# Substitutions in a minibinder against LptE

The target is the LPS assembly lipoprotein LptE from Rhodospirillales.

Target sequence: MLLRLAPVLLLALAGCGWEPLYARPAPDPTSGGVSAKLATIAIDPIDPTTSLDPLTGNQRSPYDSRAAQLLQNHLRDGLNPYGPPSAAAYHLGIKLRDSLFRAAALGNGDSTRDDLLMVARYQLTNEKGDVVFQDEARVITSYDVLNEPFSDLQSHNDALQRAVEQLAEAIQTRLAVYLEK

Starting minibinder sequence: EALRFFLELAVDEEDIEELEEAFKEFYRLYREKYGASEEEFLSYLVQALMKAPSTRDFFRRMREALEELRQ

Co-folded model of the target and the binder:
Amino acid sequence: MLLRLAPVLLLALAGCGWEPLYARPAPDPTSGGVSAKLATIAIDPIDPTTSLDPLTGNQRSPYDSRAAQLLQNHLRDGLNPYGPPSAAAYHLGIKLRDSLFRAAALGNGDSTRDDLLMVARYQLTNEKGDVVFQDEARVITSYDVLNEPFSDLQSHNDALQRAVEQLAEAIQTRLAVYLEK
Amino acid sequence: EALRFFLELAVDEEDIEELEEAFKEFYRLYREKYGASEEEFLSYLVQALMKAPSTRDFFRRMREALEELRQ
């Protein structure tokens, strides 16, 4: 009886501390393996949509960089929590596009839904400037539109936060998988 | 216009003027065949984008769908 309980207690202590499961550990360039490789990624400034319309050349409205800023902050927190690497082995470049689409309204409600679509194309380049990995991540988040301006603004901001968090995690996971090989 | 988002996804890969004209024709033919609203067409494009393996494959599939409508 006592010997059976001892193995279970040891596994519990070895498996986790007193806190919930953590996300992927912060990259540390002094450790080995994937964590050290992730820490060598320098994050280039995320290129937002241009201030000029690439299709017409006309000046857009003032650039809204909130999505790009949030994504860069999330990636920085996940990849470079100790600051940028002093000797980057890789550079992460990202092109981010986002748009809001109105979903078809339900016949019985006054509410409609908005879909926030985000697409990030990203690449790793090595010190020689060669693209060694590229991929894309696509996220959609939805929220109800209640036609109350303050509530709708808050719902949109919450959807933006959720989309950026999912996008950052998808990018970090793909980078980790690539670097494990 | 809402199609601008999709054209911006293609900026680095395709002739944007040709692609813009193709999307305008696609919408016109799609609307004529199915009686679809602009919102219904855009929803179709969003769903197709999310289902495609890549953005490049999405554009390839959309060009194929356009050619089918032209017939």

All structures and effects on binding described here are computed rather than measured.

## Step 1: Leu42Val

Binder Leu42, in helix 3, only grazes target Phe101, and valine shortens it by one carbon. Against the target, the Leu42Val variant is predicted to perform worse than the running best, which is the starting design.

No reliable binding pose emerges, and so light an original contact does not explain the loss. The substitution is dropped.

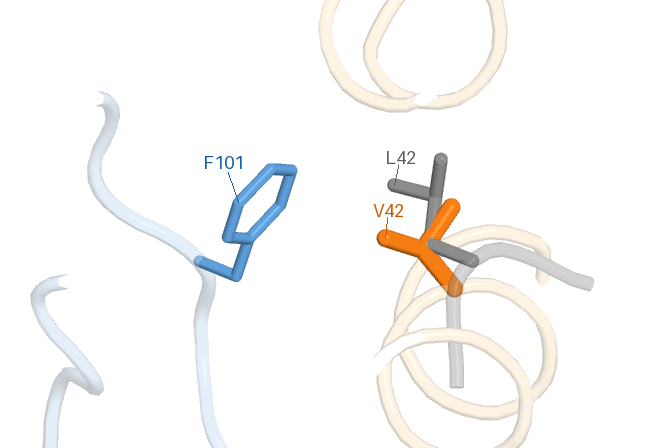
Leu42Val beside target Phe101, with the old side chain in gray, the new one in orange and the target in blue. The close-ups each come from a single predicted structure, whose polar contacts are dashed; some don't hold up in repeat predictions, and the text doesn't count them.

## Step 2: Ala2Ser + Leu42Met + Leu49Ile + Met50Thr

Binder Ala2, in helix 1, and Leu42 both brush target Phe101. In binder helix 3, Leu49 rests against target Arg138 and makes a backbone hydrogen bond to it, while Met50 covers target Arg138, Val139 and Ile140. For this variant, the modelled interface binds worse.

It cannot be placed with confidence and is set aside. Threonine may cover the target strand less well than the longer methionine, but no single substitution can be blamed.

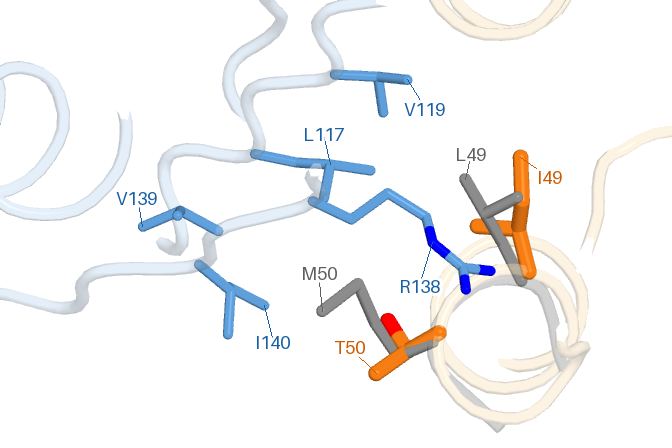
Met50Thr and Leu49Ile, overlaid on the earlier pose, with target Leu117, Val119, Arg138, Val139 and Ile140.

## Step 3: Asp12Pro

Binder Asp12 lies in the loop after helix 1 and has no stable contact with the target. The Asp12Pro variant, set against the running best, is predicted to be a weaker binder.

Its pose is uncertain. Proline removes a negative charge and restricts the backbone, either of which might matter near the target's basic side chains. Aspartate stays.

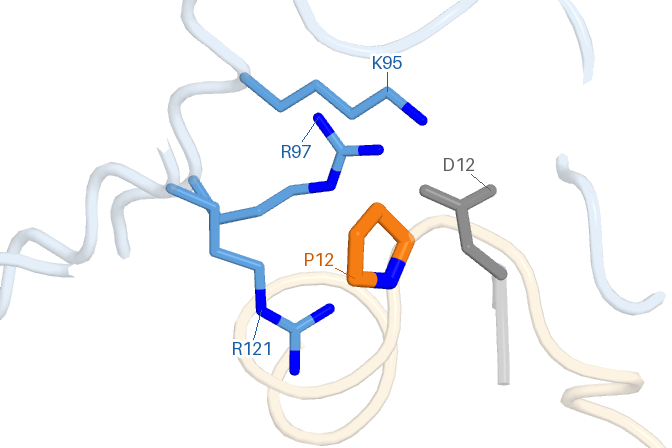
Asp12Pro, overlaid on the earlier pose, with target Lys95, Arg97 and Arg121.

## Step 4: Leu9Val + Ile16Val + Glu40Gln + Thr55Pro

Binder Leu9, in helix 1, touches target Val119 and makes a backbone hydrogen bond to target Arg121. The binder's loop residue Ile16 meets target Leu55, its Glu40 in helix 3 has no regular partner, and its Thr55 in helix 4 hydrogen-bonds to target Glu136. Against the target, the variant is computed to perform worse than the running best.

No dependable pose is found. Proline cannot donate a hydrogen bond as threonine does, which may contribute, though this step does not separate the substitutions. The starting design remains the running best.

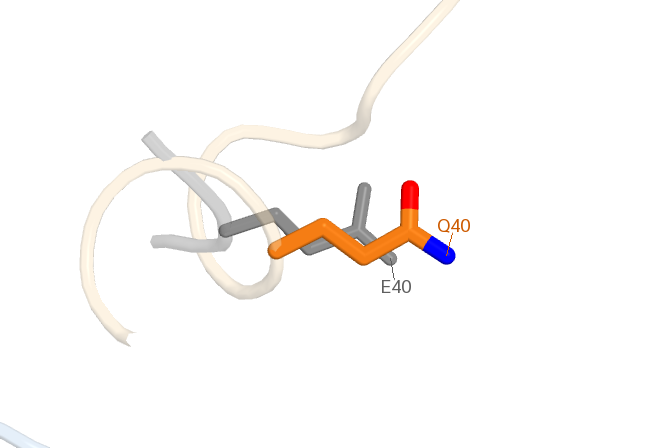
Glu40Gln, overlaid on the earlier pose, with no target residue close enough to draw.

## Step 5: Leu9Val + Glu39Asp + Leu49Phe + Glu64Arg

Binder Leu9 contacts target Val119 and Arg121, and binder Leu49 contacts target Arg138. The binder's Glu39, in helix 3, just reaches target Arg102, while its Glu64, in helix 4, makes no lasting contact. For this variant, the interface is predicted to bind better, and all four substitutions are carried forward.

The pose shifts. Binder Val9 nestles among target Arg97, Asp98, Ser99, Leu117 and Val119, keeping its backbone bond. Binder Phe49 adds target Leu117 and Val119 to that position's contacts, binder Asp39 settles against target Arg102, and binder Arg64 remains unengaged.

Elsewhere, binder Phe6 gains target Leu117, and binder Ala10 and Asp12 engage target Arg121, while binder Phe5 loses its packing against target Arg97, Asp98 and Ser99. Fuller coverage of the target's hydrophobic Leu117 and Val119 plausibly helps, but the credit belongs to the combination.

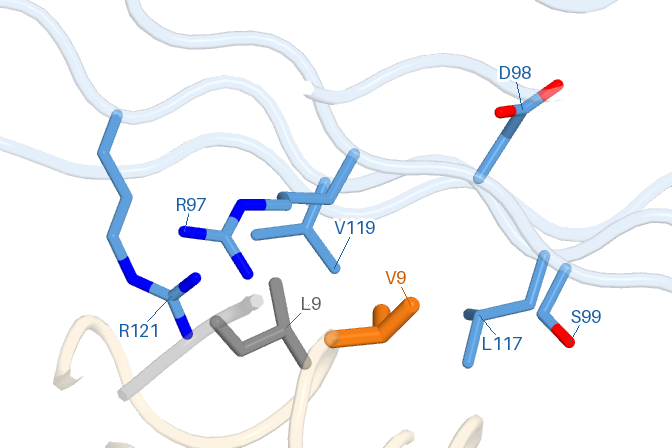
Leu9Val with target Arg97, Asp98, Ser99, Leu117, Val119 and Arg121.

## Step 6: Phe5Met + Val9Ile + Asp12Glu + Phe49Leu

Binder Phe5, in helix 1, now skims target Ser99, and binder Val9 and Phe49 share target Leu117 and Val119. Binder Asp12 forms a salt bridge with target Lys95 and leans on target Arg121. Set against the running best, the variant is expected to be a far weaker binder.

It has no trustworthy pose and is discarded. Enlarging binder positions 9 and 12 while shrinking position 49 may spoil the fit, although the individual effects are unknown.

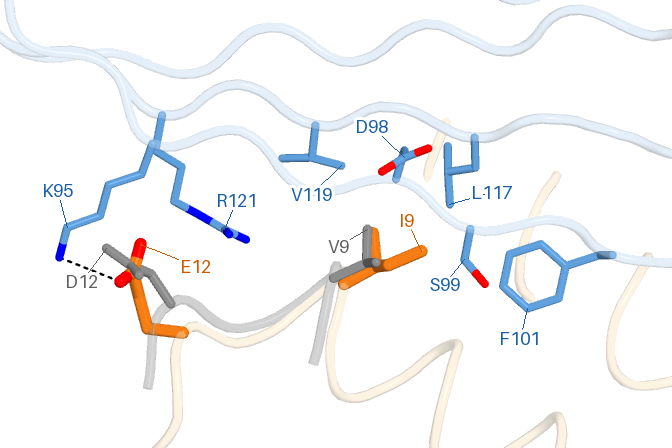
Val9Ile and Asp12Glu with target Lys95, Asp98, Ser99, Phe101, Leu117, Val119 and Arg121.

## Step 7: Phe6Glu

Binder Phe6, in helix 1, lies against target Phe101 and Leu117. Against the target, the Phe6Glu variant is predicted to perform far worse than the running best.

The complex cannot be modelled reliably. A likely reason is that glutamate removes the aromatic packing and brings a charge to a nonpolar patch, where shedding water is costly. Phenylalanine stays.

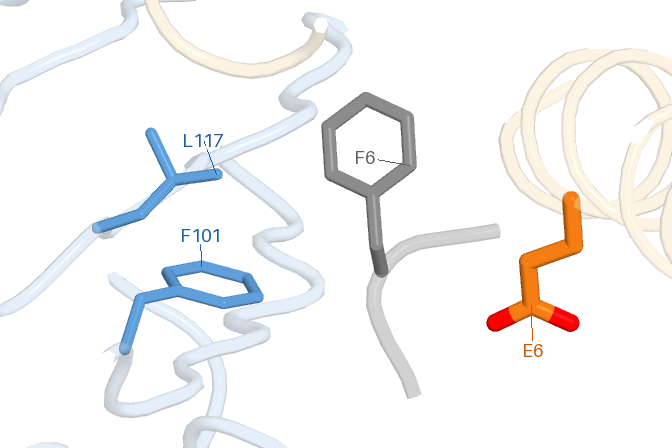
Phe6Glu, overlaid on the earlier pose, with target Phe101 and Leu117.

## Step 8: Leu42Val

In the running best, binder Leu42 has no persistent contact with the target. For the Leu42Val variant, the computed interface binds better, and it becomes the running best.

Binder Val42 now packs against target Phe101. The same substitution is unfavorable in step 1, so its value depends on the surrounding design. The pose adopted in step 5 may let the compact valine meet the ring.

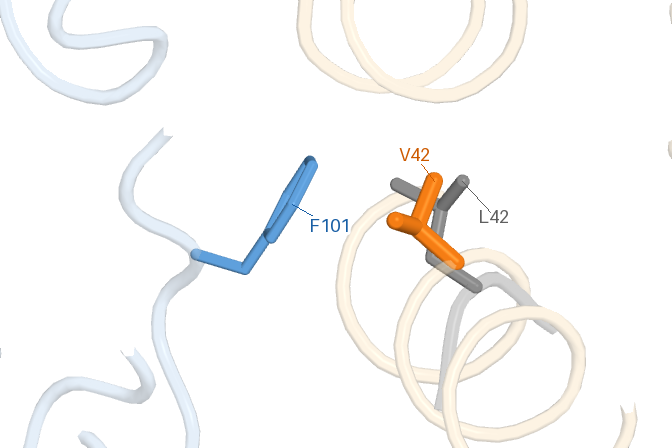
Leu42Val with target Phe101.

## Step 9: Val46Ala

Binder Val46, in helix 3, also rests on target Phe101. The Val46Ala variant, set against the running best, is a weaker binder in the prediction.

Alanine still touches that ring, but binder Phe6 loses its contact with it. Valine's extra bulk probably helps hold the hydrophobic cluster together, and it is retained.

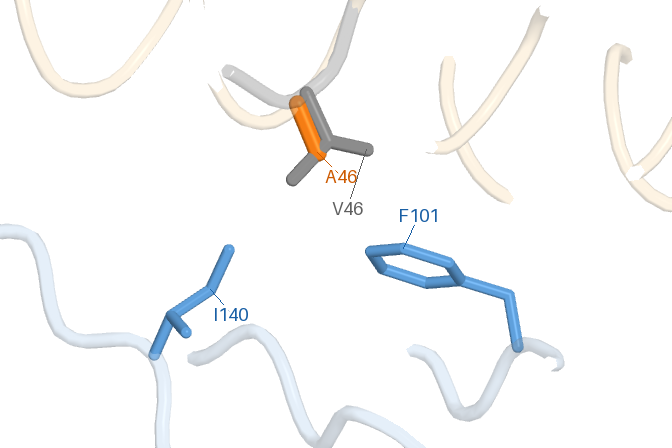
Val46Ala with target Phe101 and Ile140.

## Step 10: Ala2Ser

Binder Ala2 makes only glancing contact with target Phe101. Against the target, the Ala2Ser variant is predicted to perform about on par with the running best.

Serine touches the ring just as lightly, suggesting that a hydroxyl has little to gain or lose here. The running best keeps alanine.

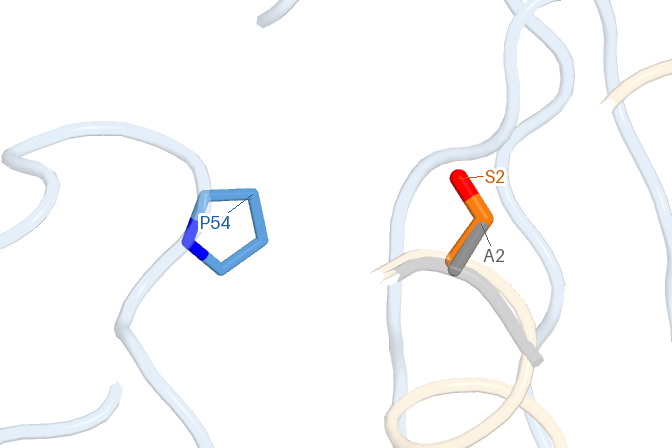
Ala2Ser with target Pro54.

## Step 11: Thr55Pro

Binder Thr55 hydrogen-bonds to target Glu136. For the Thr55Pro variant, the modelled interface binds far worse.

Proline sits against the glutamate without bonding to it, and binder Asp12 loses a salt bridge that it has with target Arg97 in the running best. Having neither a hydroxyl nor a backbone NH, proline probably leaves the carboxylate short of a donor. Threonine stays.

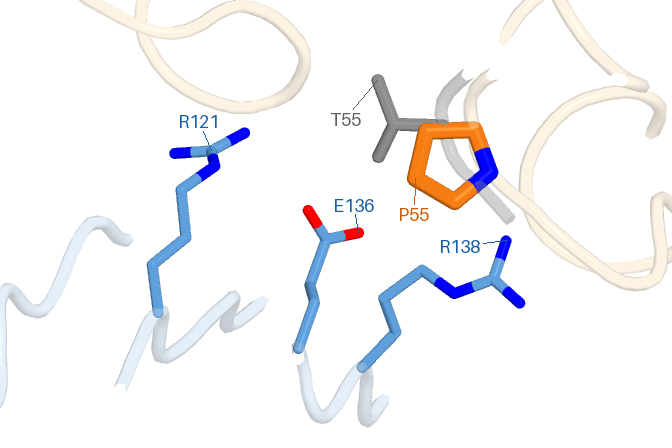
Thr55Pro with target Arg121, Glu136 and Arg138.

## Step 12: Lys51Glu

Binder Lys51, in helix 3, has no regular partner on the target. Set against the running best, the Lys51Glu variant is expected to be a roughly equivalent binder.

Glutamate finds no partner either, which likely explains why reversing the charge matters so little. The substitution is not carried forward.

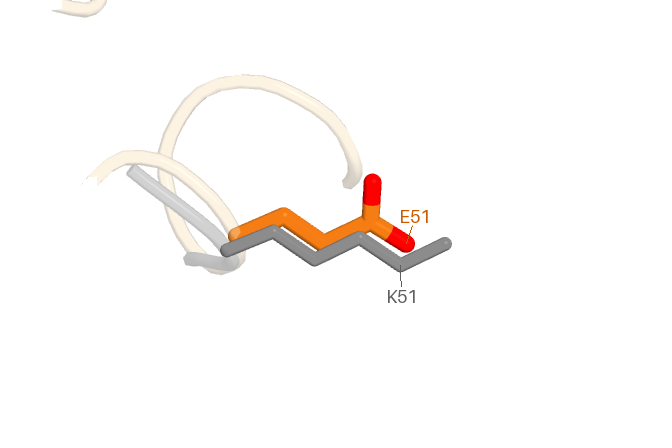
Lys51Glu, with no target residue near enough to draw.

## Step 13: Asp12Tyr

Binder Asp12 forms salt bridges with target Lys95 and Arg97 and lies against target Arg121. Against the target, the Asp12Tyr variant is computed to perform worse than the running best.

Tyrosine packs against the same residues but forms no salt bridges. This basic patch appears to reward negative charge more than added surface, and aspartate remains.

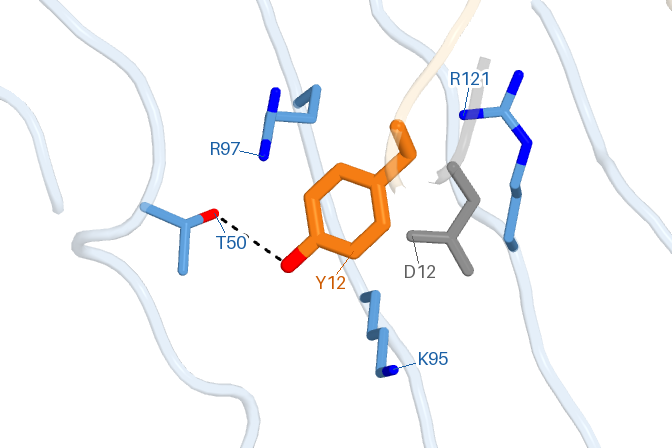
Asp12Tyr with target Thr50, Lys95, Arg97 and Arg121.

## Step 14: Val9Ala + Glu13Asp + Asp39Glu + Val46Ile

Binder Val9 contacts target Asp98, Leu117, Val119 and Arg121, and the binder's loop residue Glu13 grazes target Arg97. Binder Asp39 now has a salt bridge with target Arg102, and binder Val46 meets target Phe101. For this variant, the interface is predicted to bind far worse.

The pose shifts, leaving binder Ala9 with only faint contacts and binder Asp13 and Glu39 with no stable ones. Binder Ile46 still meets target Phe101, and binder Phe5 gains a backbone hydrogen bond to target Ser99. The lost packing and salt bridge are plausible causes, though neither is isolated. None of the substitutions is kept.

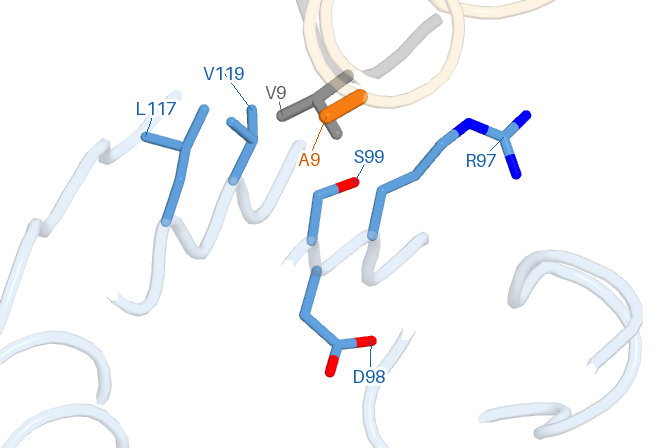
Val9Ala with target Arg97, Asp98, Ser99, Leu117 and Val119.

## Step 15: Phe5Arg

In the running best, binder Phe5 lies against target Leu52 and Pro54. The Phe5Arg variant, set against that design, is predicted to be a stronger binder and replaces it.

Binder Arg5 hydrogen-bonds to target Ser99 and to the backbone of target Leu100. Its long side chain, tipped with hydrogen-bond donors, seems to gain more from this strand than phenylalanine gains from its nonpolar contacts.

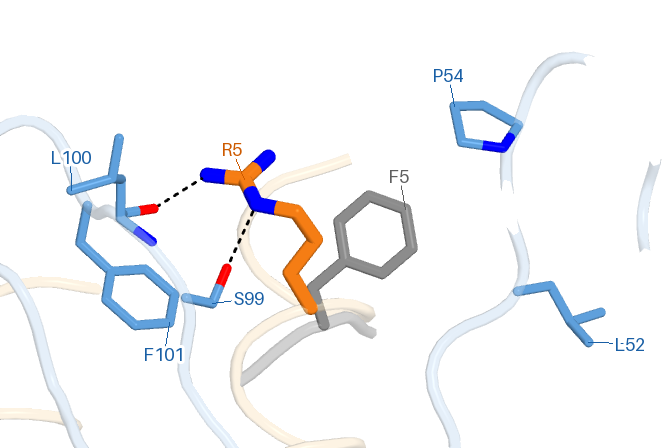
Phe5Arg with target Leu52, Pro54, Ser99, Leu100 and Phe101.

## Step 16: Phe49Met + Ala52Asn + Pro53Ala + Thr55Gln

Binder Phe49 covers target Leu117, Val119 and Arg138. Like the binder's loop residues Ala52 and Pro53, it makes a backbone hydrogen bond to that arginine, while binder Thr55 bonds to target Glu136. Against the target, the variant is predicted to perform far worse than the running best.

Binder Asn52 and Ala53 keep their backbone bonds, but binder Met49 retains only packing against target Arg138, and binder Gln55 no longer bonds to target Glu136. Binder Asp12 also loses its salt bridges and its contact with target Arg121. The substitutions at positions 49 and 55 are the likelier causes, though unproven, and the variant is dropped.

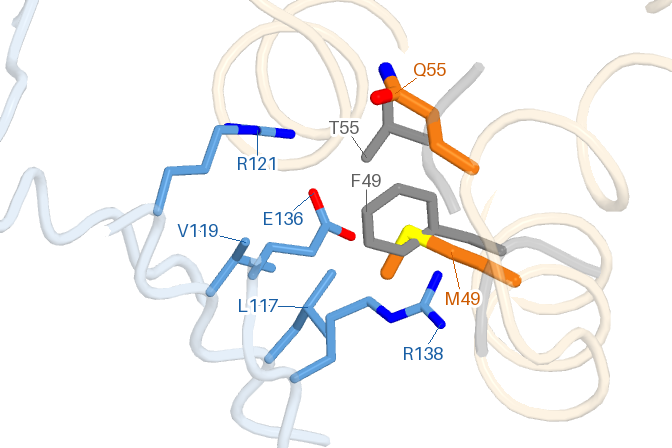
Phe49Met and Thr55Gln with target Leu117, Val119, Arg121, Glu136 and Arg138.

## The resulting design

The best design overall comes from step 15 and carries Phe5Arg + Leu9Val + Glu39Asp + Leu42Val + Leu49Phe + Glu64Arg. It is predicted to bind far better than the starting design, with a confidently modelled interface.

Final sequence: EALRRFLEVAVDEEDIEELEEAFKEFYRLYREKYGASEDEFVSYLVQAFMKAPSTRDFFRRMRRALEELRQ

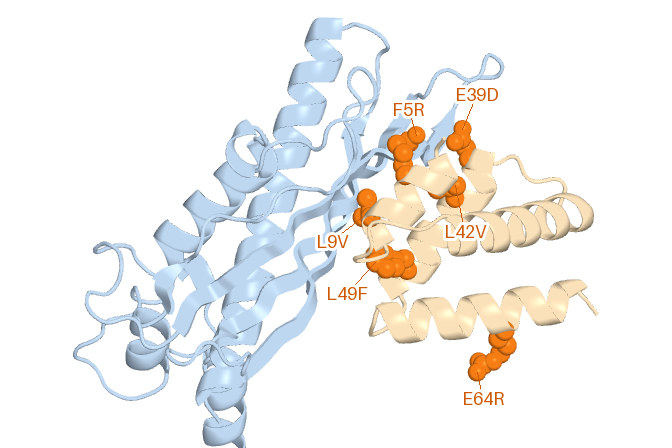
The whole final complex, with the target in pale blue, the binder in pale orange and side chains that differ from the start as orange spheres.

## What LptE wants from a binder

The predictions favor close hydrophobic coverage of the target's strand residues Phe101, Leu117 and Val119. The binder supplies it with aromatic rings at positions 6 and 49 and compact valines at 9, 42 and 46, although valine at 42 helps only in the design that follows step 5.

Around this core, they favor matched polar partners. Binder Asp12 pairs with target Lys95 and Arg97, and binder Asp39 with target Arg102. Binder Arg5 hydrogen-bonds to target Ser99 and Leu100, and binder Thr55 to target Glu136. Backbone hydrogen bonds to target Arg97, Arg121 and Arg138 complete the interface, along with binder Met50 packed beside target Val139 and Ile140.

In the binder, the predictions argue against glutamate at position 6, alanine at 46, proline at 55 and loss of the negative charge at 12. Replacing binder Val9 or Phe49 also looks risky, though that evidence comes from combined substitutions. The changes tried alone at the peripheral positions 2 and 51 make little predicted difference.